The target is a CTA2 subfamily 1 protein from Sebaldella.

Target sequence: MLENIKSKKITGKKIRTNNNKIDEIISLWKEVPTLGLSGDIYAVYYNYESDFNGDFDFLIGSENSALKDFADIKEGKYMIWTADSQDAVGSAWQKIWNTELDRAYESDFEVYSQDGSIKIFIGIK

Starting nanobody, numbered sequentially along the chain: QVQLQESGGGLVQAGGSLRLSCAASGSTNSPLSMGWYRQAPGKQREFVAISFEEDTDYAGSVKGRFTISRDNAKNTVYLQMNSLEPEDTAVYYCNVLVNARNYWGQGTQVTVSA

The two are predicted to dock like this:
Amino acid sequence: MLENIKSKKITGKKIRTNNNKIDEIISLWKEVPTLGLSGDIYAVYYNYESDFNGDFDFLIGSENSALKDFADIKEGKYMIWTADSQDAVGSAWQKIWNTELDRAYESDFEVYSQDGSIKIFIGIK
Amino acid sequence: QVQLQESGGGLVQAGGSLRLSCAASGSTNSPLSMGWYRQAPGKQREFVAISFEEDTDYAGSVKGRFTISRDNAKNTVYLQMNSLEPEDTAVYYCNVLVNARNYWGQGTQVTVSA
């Protein structure tokens, strides 16, 4: 499903990583209990060096946290996937990588909404 | 929504053992992670142990003495604490992560006497 998304600033904790360093992504998730986040929780992939094969910044945060790192979600068109639970997010990414998409590689993000829904937003040119 | 029931705290002599448990209820989704944190008087809450999917991790001060385990069918996490030291005295808190949201227990007191 395509939607137009307005820009948004997310504050949180950031690492620089890539898709071959899954342990680093898991380590950031293990820190989430100490971050004091509330409201909708965002996992943001941004500052891509190239495409999904290259390095990117990965941030876990919220719109109103007091944490110092930030990600700017870019205004634009996004293709949206739904995951039934957090443990299904990995398989959703596998489907995304196997889907032919004209990806922008500016900002991509997951939203863990307060109502329990999980959506993955992929920026499209 | 998610509710946590902790048990197993108490008073024990140095060198003794305790087993903490924490059952999560009120969610249809299994927790991605379950873990234990502790807070001694006048100190900040500190990490003790976490079970993330099939992976585990421990604070250096408890490695080799404490063992975390979980029963996914019951959404319950356990902390086996052996060779307890007075420095382990704290309120122990259960934490679970469900759909990126943290839920905390009310805490259980562990007191280790010399």

Every structure and outcome here is a computational prediction, not a measurement.

What do the nanobody mutations Ile50Glu and Ala100Met do together? Ile50 in CDR2 rests against the target's Lys30. Ala100 in CDR3 nestles among target Trp29, Ile41 and Tyr112, its backbone hydrogen-bonded to Gln86. The variant scores far below the parent sequence (the best design so far), with no reliable binding pose. Crowding at 100 or a misplaced charge at 50 could be responsible.

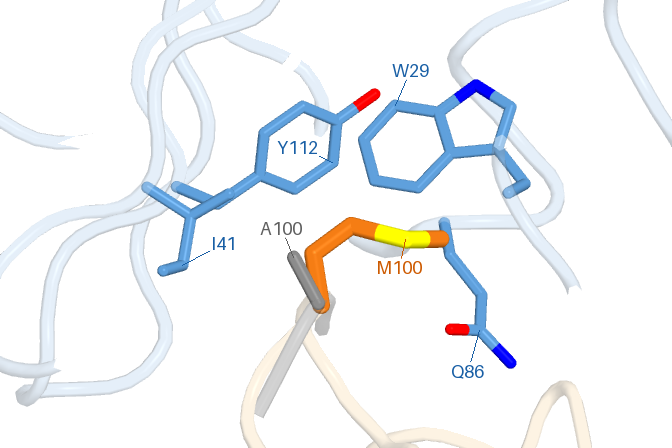
Ala100Met, with the old side chain gray, the new one orange, and target Trp29, Ile41, Gln86 and Tyr112 blue. The close-ups each come from a single predicted structure, whose polar contacts are dashed; only those that persist from model to model count as bonds in the text.

How does Arg101Asn fare? This CDR3 arginine hydrogen-bonds to the backbone of target Gly39 and lies against Gln114. The mutation ranks worse. Asparagine only grazes those residues and Ile41, probably because it lacks arginine's reach. The binder's Asn99 also loses its bond to target Gln86's backbone, although it and Leu32 pick up other contacts.

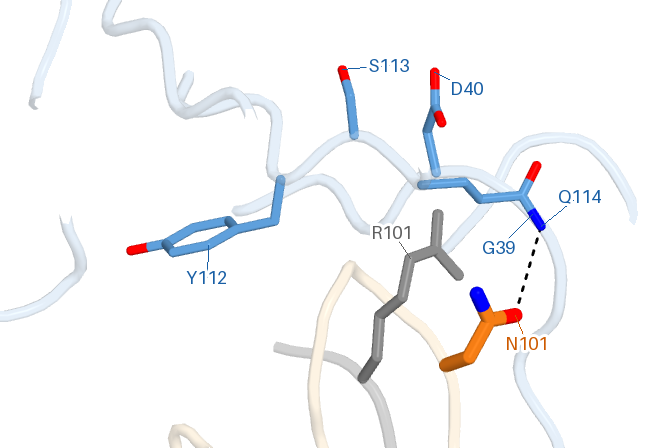
Arg101Asn beside target Gly39, Asp40 and Gln114.

What about Leu32Tyr with Ala100Thr? Leu32 in CDR1 touches target Gln86, while Ala100 occupies the target's niche at Trp29. This pair ranks far worse, and the nanobody cannot be placed with confidence. Both side chains grow, so either may fit poorly.

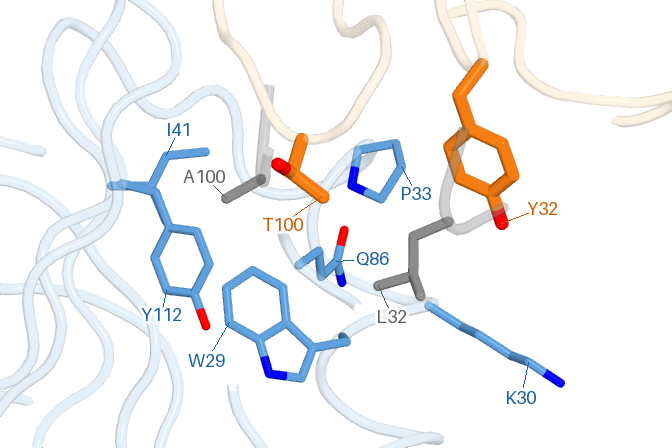
Ala100Thr and Leu32Tyr with target Trp29, Ile41, Gln86 and Tyr112.

How does CDR3 respond to Leu97Phe, Ala100Leu and Asn102Arg? Leu97 brushes target Trp29, Val32 and Gln86, Ala100 sits in its niche, and Asn102 meets target Pro33. The trial scores far below the parent sequence and yields no dependable pose. The added bulk may be more than this surface accommodates.

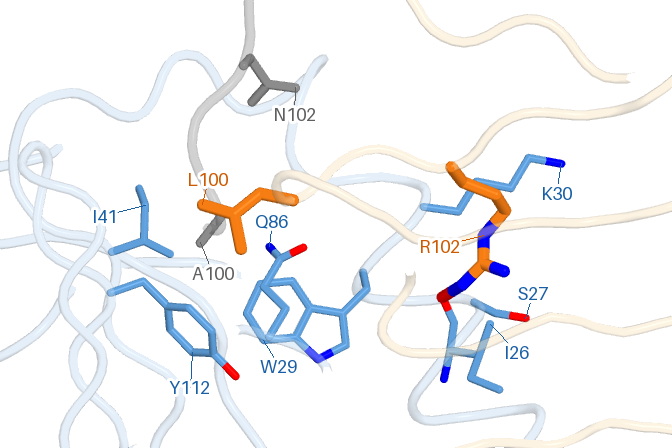
Ala100Leu and Asn102Arg with target Trp29, Lys30, Ile41 and Tyr112.

What comes of Asn95Leu, Asn99Leu and Arg101His, also in CDR3? Asn95 touches target Pro33, Asn99 hydrogen-bonds with target Gln86 and leans on Ile118, and Arg101 reaches target Gly39. The result ranks far worse, with its placement uncertain. Losing side chains that bond to the target's backbone is a plausible cause.

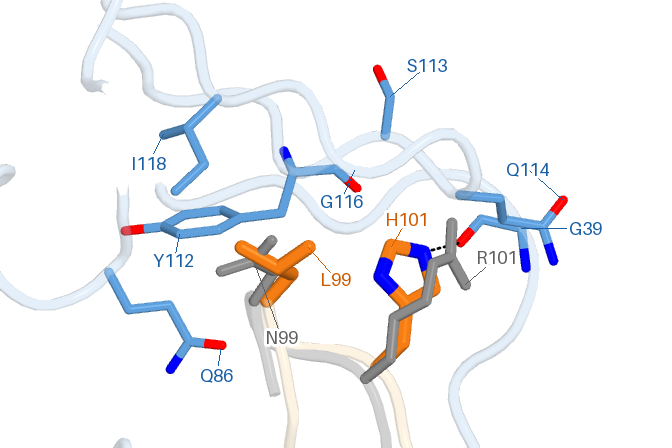
Arg101His and Asn99Leu near target Gly39, Gln86, Gln114 and Ile118.

What does Ala100Leu do alone, replacing the methyl group tucked against target Trp29, Ile41 and Tyr112? It scores far below the parent sequence, and no convincing complex emerges. Leucine is hydrophobic like the niche, so size is the likely problem. This mutation is damaging even without its earlier companions.

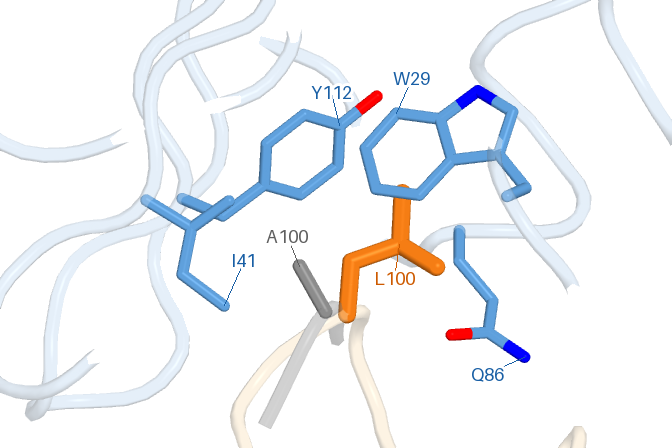
Ala100Leu among target Trp29, Ile41, Gln86 and Tyr112.

And Asn99His on its own? Asn99 hydrogen-bonds with target Gln86 through both side chain and backbone. Histidine ranks far worse, leaving no trustworthy pose. Its ring can form hydrogen bonds, but perhaps not with the geometry of the smaller amide.

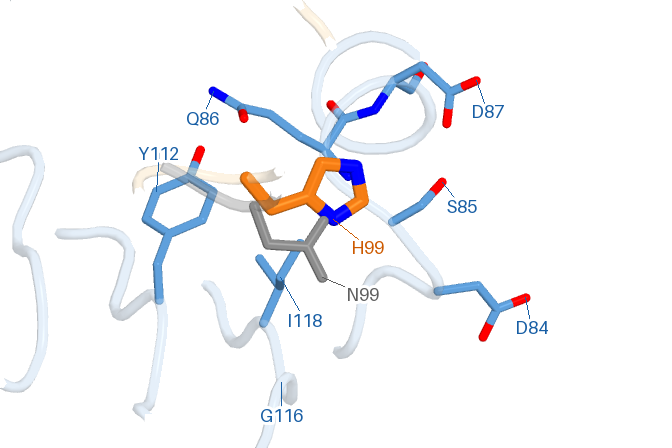
Asn99His overlaid on the parent's pose, near target Gln86, Gly116 and Ile118.

How about Asn99Val, at the same spot between target Gln86 and Ile118? This too scores far below the parent sequence, without a credible pose. Valine is compact, but its side chain cannot hydrogen-bond. Together, the replacements suggest that both asparagine's shape and its polarity matter.

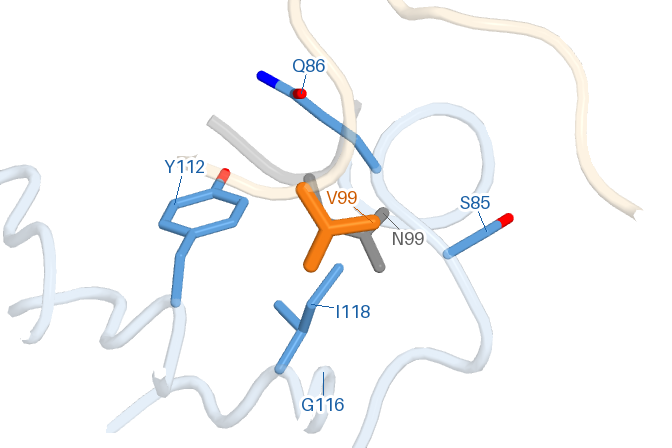
Asn99Val overlaid on the parent's pose, near target Gln86, Tyr112 and Ile118.

What is the effect of Asp57Ile, at a CDR2 position that only skims target Lys30? It ranks far worse, and the binding pose becomes uncertain. So light a contact hardly explains this, though a negative charge near the lysine may be valuable.

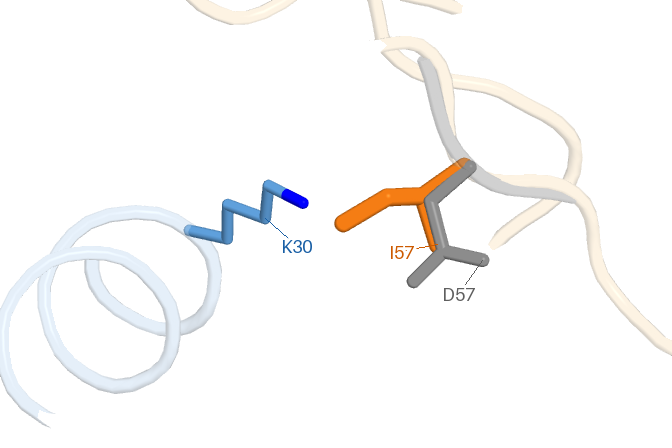
Asp57Ile overlaid on the parent's pose, beside target Lys30.

What happens with Asn29Ser, Glu53Leu and Glu54Asp? The binder's Asn29 in CDR1 brushes target Asp84 and Ser85, while the CDR2 glutamates have no lasting contacts. The variant ranks better and becomes the parent sequence. Ser29 lightly touches target Ser85, Leu53 grazes target Asp87, and Asp54 still has no steady partner. Removing a negative charge near Asp87 may help, but no mutation is isolated here.

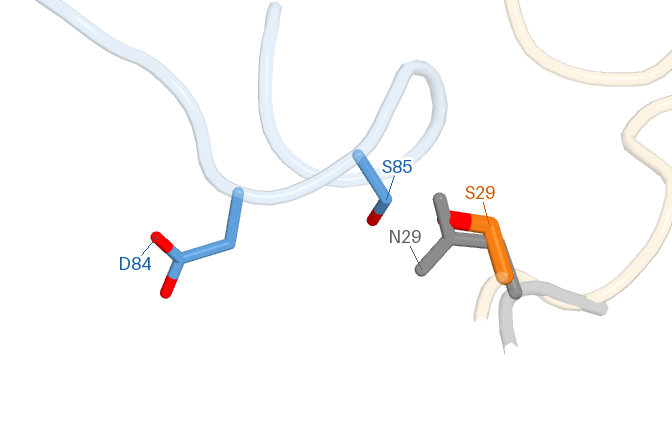
Asn29Ser next to target Asp84 and Ser85.

Where do Leu53Thr, Ala100His and Asn102Trp lead? Leu53 skims target Asp87 and Ala100 fills its niche, while Asn102 now touches target Val32 and Pro33 and bonds to Val32's backbone. The combination scores far below the parent sequence and cannot be reliably positioned. Crowding at 100 would fit the earlier trials, though the other mutations may contribute.

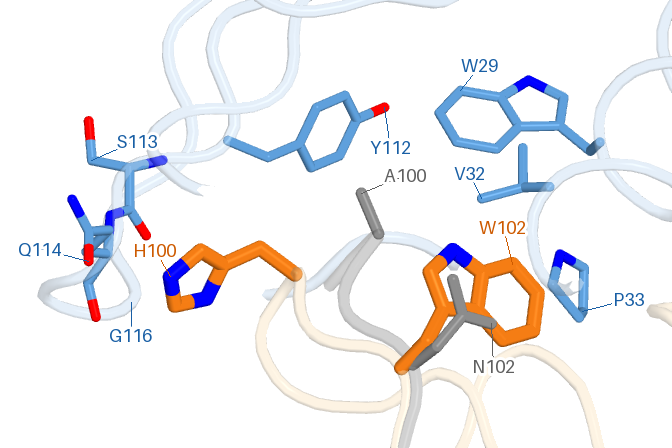
Ala100His and Asn102Trp overlaid on the parent's pose, with target Trp29, Val32, Pro33 and Tyr112.

What does Leu32Thr change, given that the leucine now lies against target Gln86 and Asp87? It scores above the parent sequence and is kept. Thr32 hydrogen-bonds to both residues while staying snug against Gln86, so a small hydroxyl-bearing side chain seems to suit this polar patch. The binder's Leu53 and Asp57 also settle against target Asp87 and Lys30, respectively.

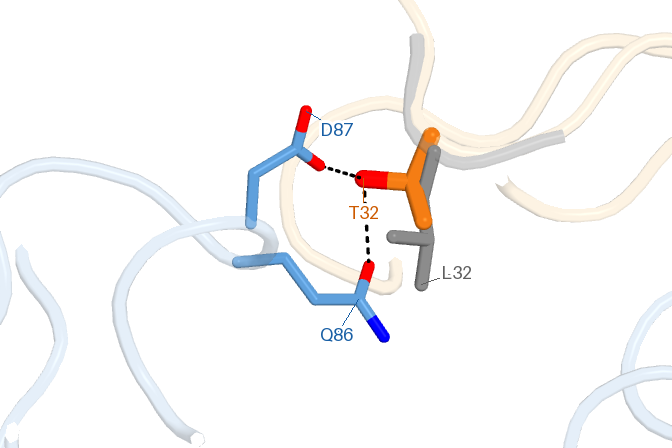
Leu32Thr beside target Gln86 and Asp87.

How does Ser29Arg fare, where the binder's serine just reaches target Ser85? It ranks worse. Arg29 hydrogen-bonds to the backbone of target Asp84 and rests on Ser85, so the contacts do not explain the drop. Restraining a long, flexible side chain may cost more than it returns.

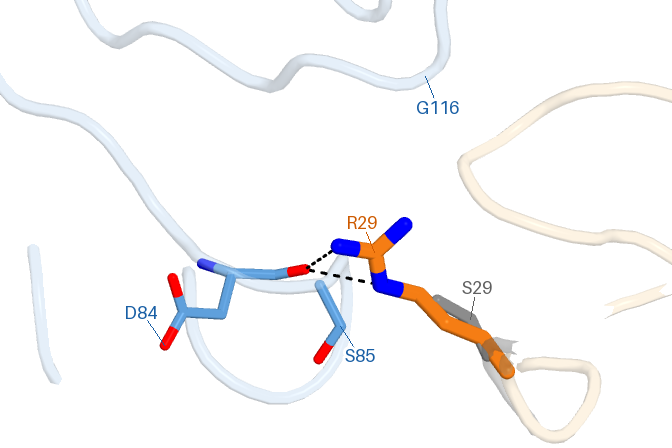
Ser29Arg with target Asp84, Ser85 and Gly116.

What about Leu53Gln, now that the leucine presses against target Asp87? Glutamine ranks better and joins the parent sequence. It donates a hydrogen bond to Asp87, whose carboxylate probably prefers an amide to a hydrocarbon neighbor.

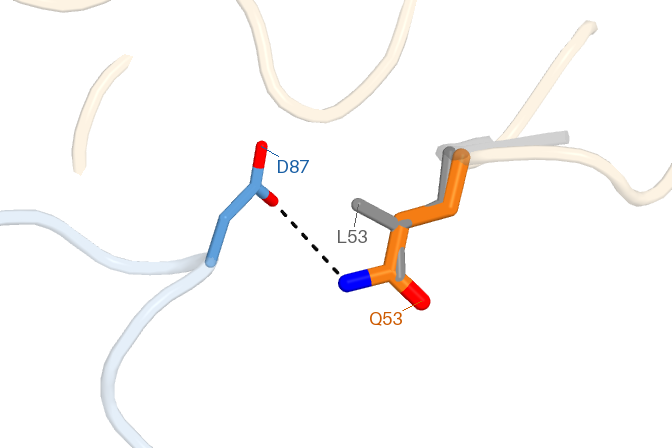
Leu53Gln beside target Asp87.

What follows from Asn95Pro and Asn102Ser, replacing asparagines that both touch target Pro33? The pair scores above the parent sequence and is carried forward. Both new residues still meet Pro33, but their surroundings shift. Framework Trp104 bonds to Pro33's backbone, framework Tyr37 moves from Pro33 to target Thr34, and Leu97 closes on target Val32. The binder's Asp55 loses its packing against target Lys30 but keeps its salt bridge. The nanobody may be seated better, through either mutation or both.

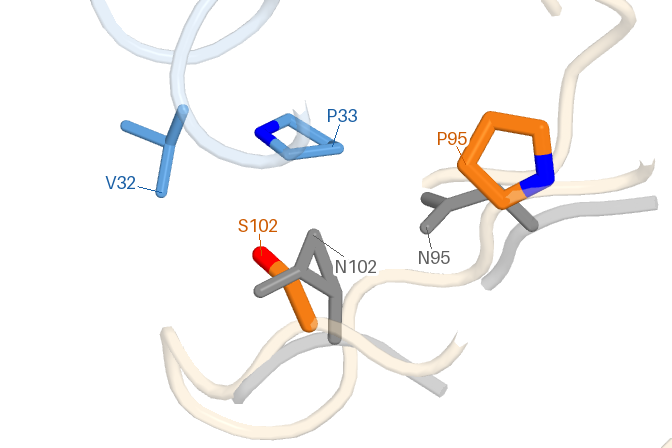
Asn102Ser and Asn95Pro around target Val32 and Pro33.

What does Ile50Tyr do where the isoleucine rests against target Lys30? It ranks far worse. Tyr50 keeps that contact and framework Phe47 joins in, but the binder's Phe52 loses its contact with the lysine and Asp55 loses its salt bridge. The larger ring appears to disrupt the arrangement around Lys30.

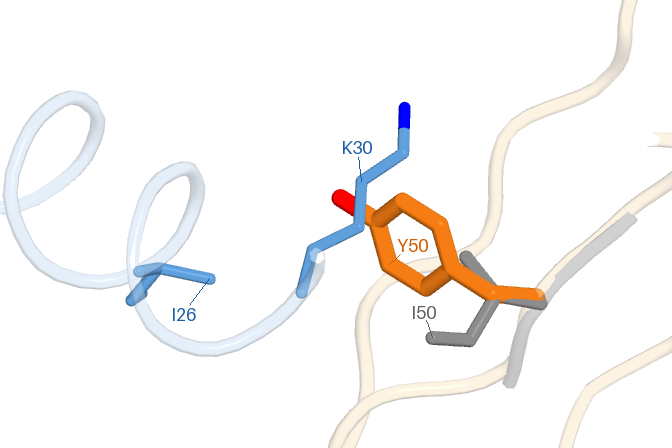
Ile50Tyr near target Ile26 and Lys30.

How do Ile50Thr, Pro95Tyr and Leu97Phe work together? The original residues touch target Lys30, Pro33 and Val32, respectively. This variant scores far below the parent sequence. Thr50 has no steady contact, Tyr95 stays on Pro33, and Phe97 spreads across target Trp29, Val32 and Pro33. Hydrogen bonds from the binder's Thr32 and Gln53 to Asp87 vanish, as does Trp104's to Pro33, suggesting that the mutations shift the interface out of alignment.

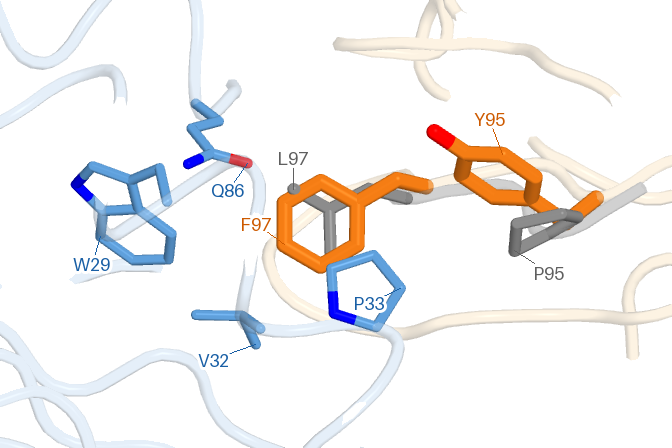
Leu97Phe and Pro95Tyr with target Trp29, Val32, Pro33 and Gln86.

The best design carries Asn29Ser, Leu32Thr, Glu53Gln (by way of leucine), Glu54Asp, Asn95Pro and Asn102Ser. It ranks far better than the starting nanobody, and its interface is predicted with confidence.

Final sequence: QVQLQESGGGLVQAGGSLRLSCAASGSTSSPTSMGWYRQAPGKQREFVAISFQDDTDYAGSVKGRFTISRDNAKNTVYLQMNSLEPEDTAVYYCPVLVNARSYWGQGTQVTVSA

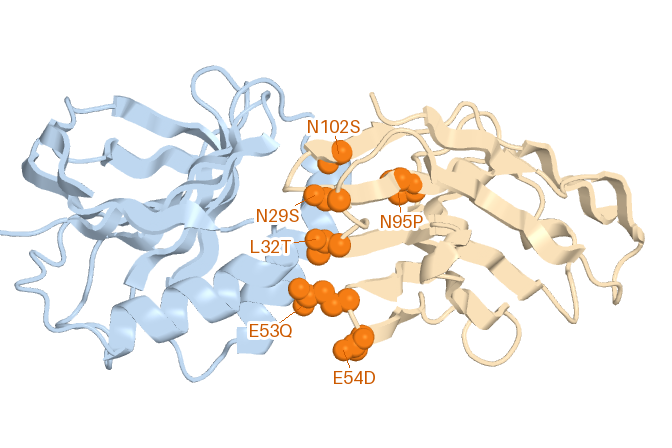
The final complex, with the target pale blue, the binder pale orange and side chains that differ from the start as orange spheres.

Against this target, the predictions favor a closely fitted CDR3: tiny Ala100 in the niche formed by target Trp29, Ile41 and Tyr112, flanked by Asn99 and Arg101 bonding to the target's backbone. They favor neutral hydrogen-bonding side chains, Thr32 and Gln53, at the target's Gln86 and Asp87 patch. Target Lys30 is held by hydrophobic Ile50 and Phe52 and by salt bridges from Asp55 and Asp57. Compact Pro95 and Ser102, with Tyr37, Leu97 and Trp104, cover the target from Val32 to Thr34.

On the binder, the predictions argue against enlarging Ala100, replacing Asn99, shortening Arg101, making Asp57 hydrophobic, or placing tyrosine at 50 or arginine at 29. Extra contacts alone do not ensure a better rank, especially when they displace hydrogen bonds or salt bridges.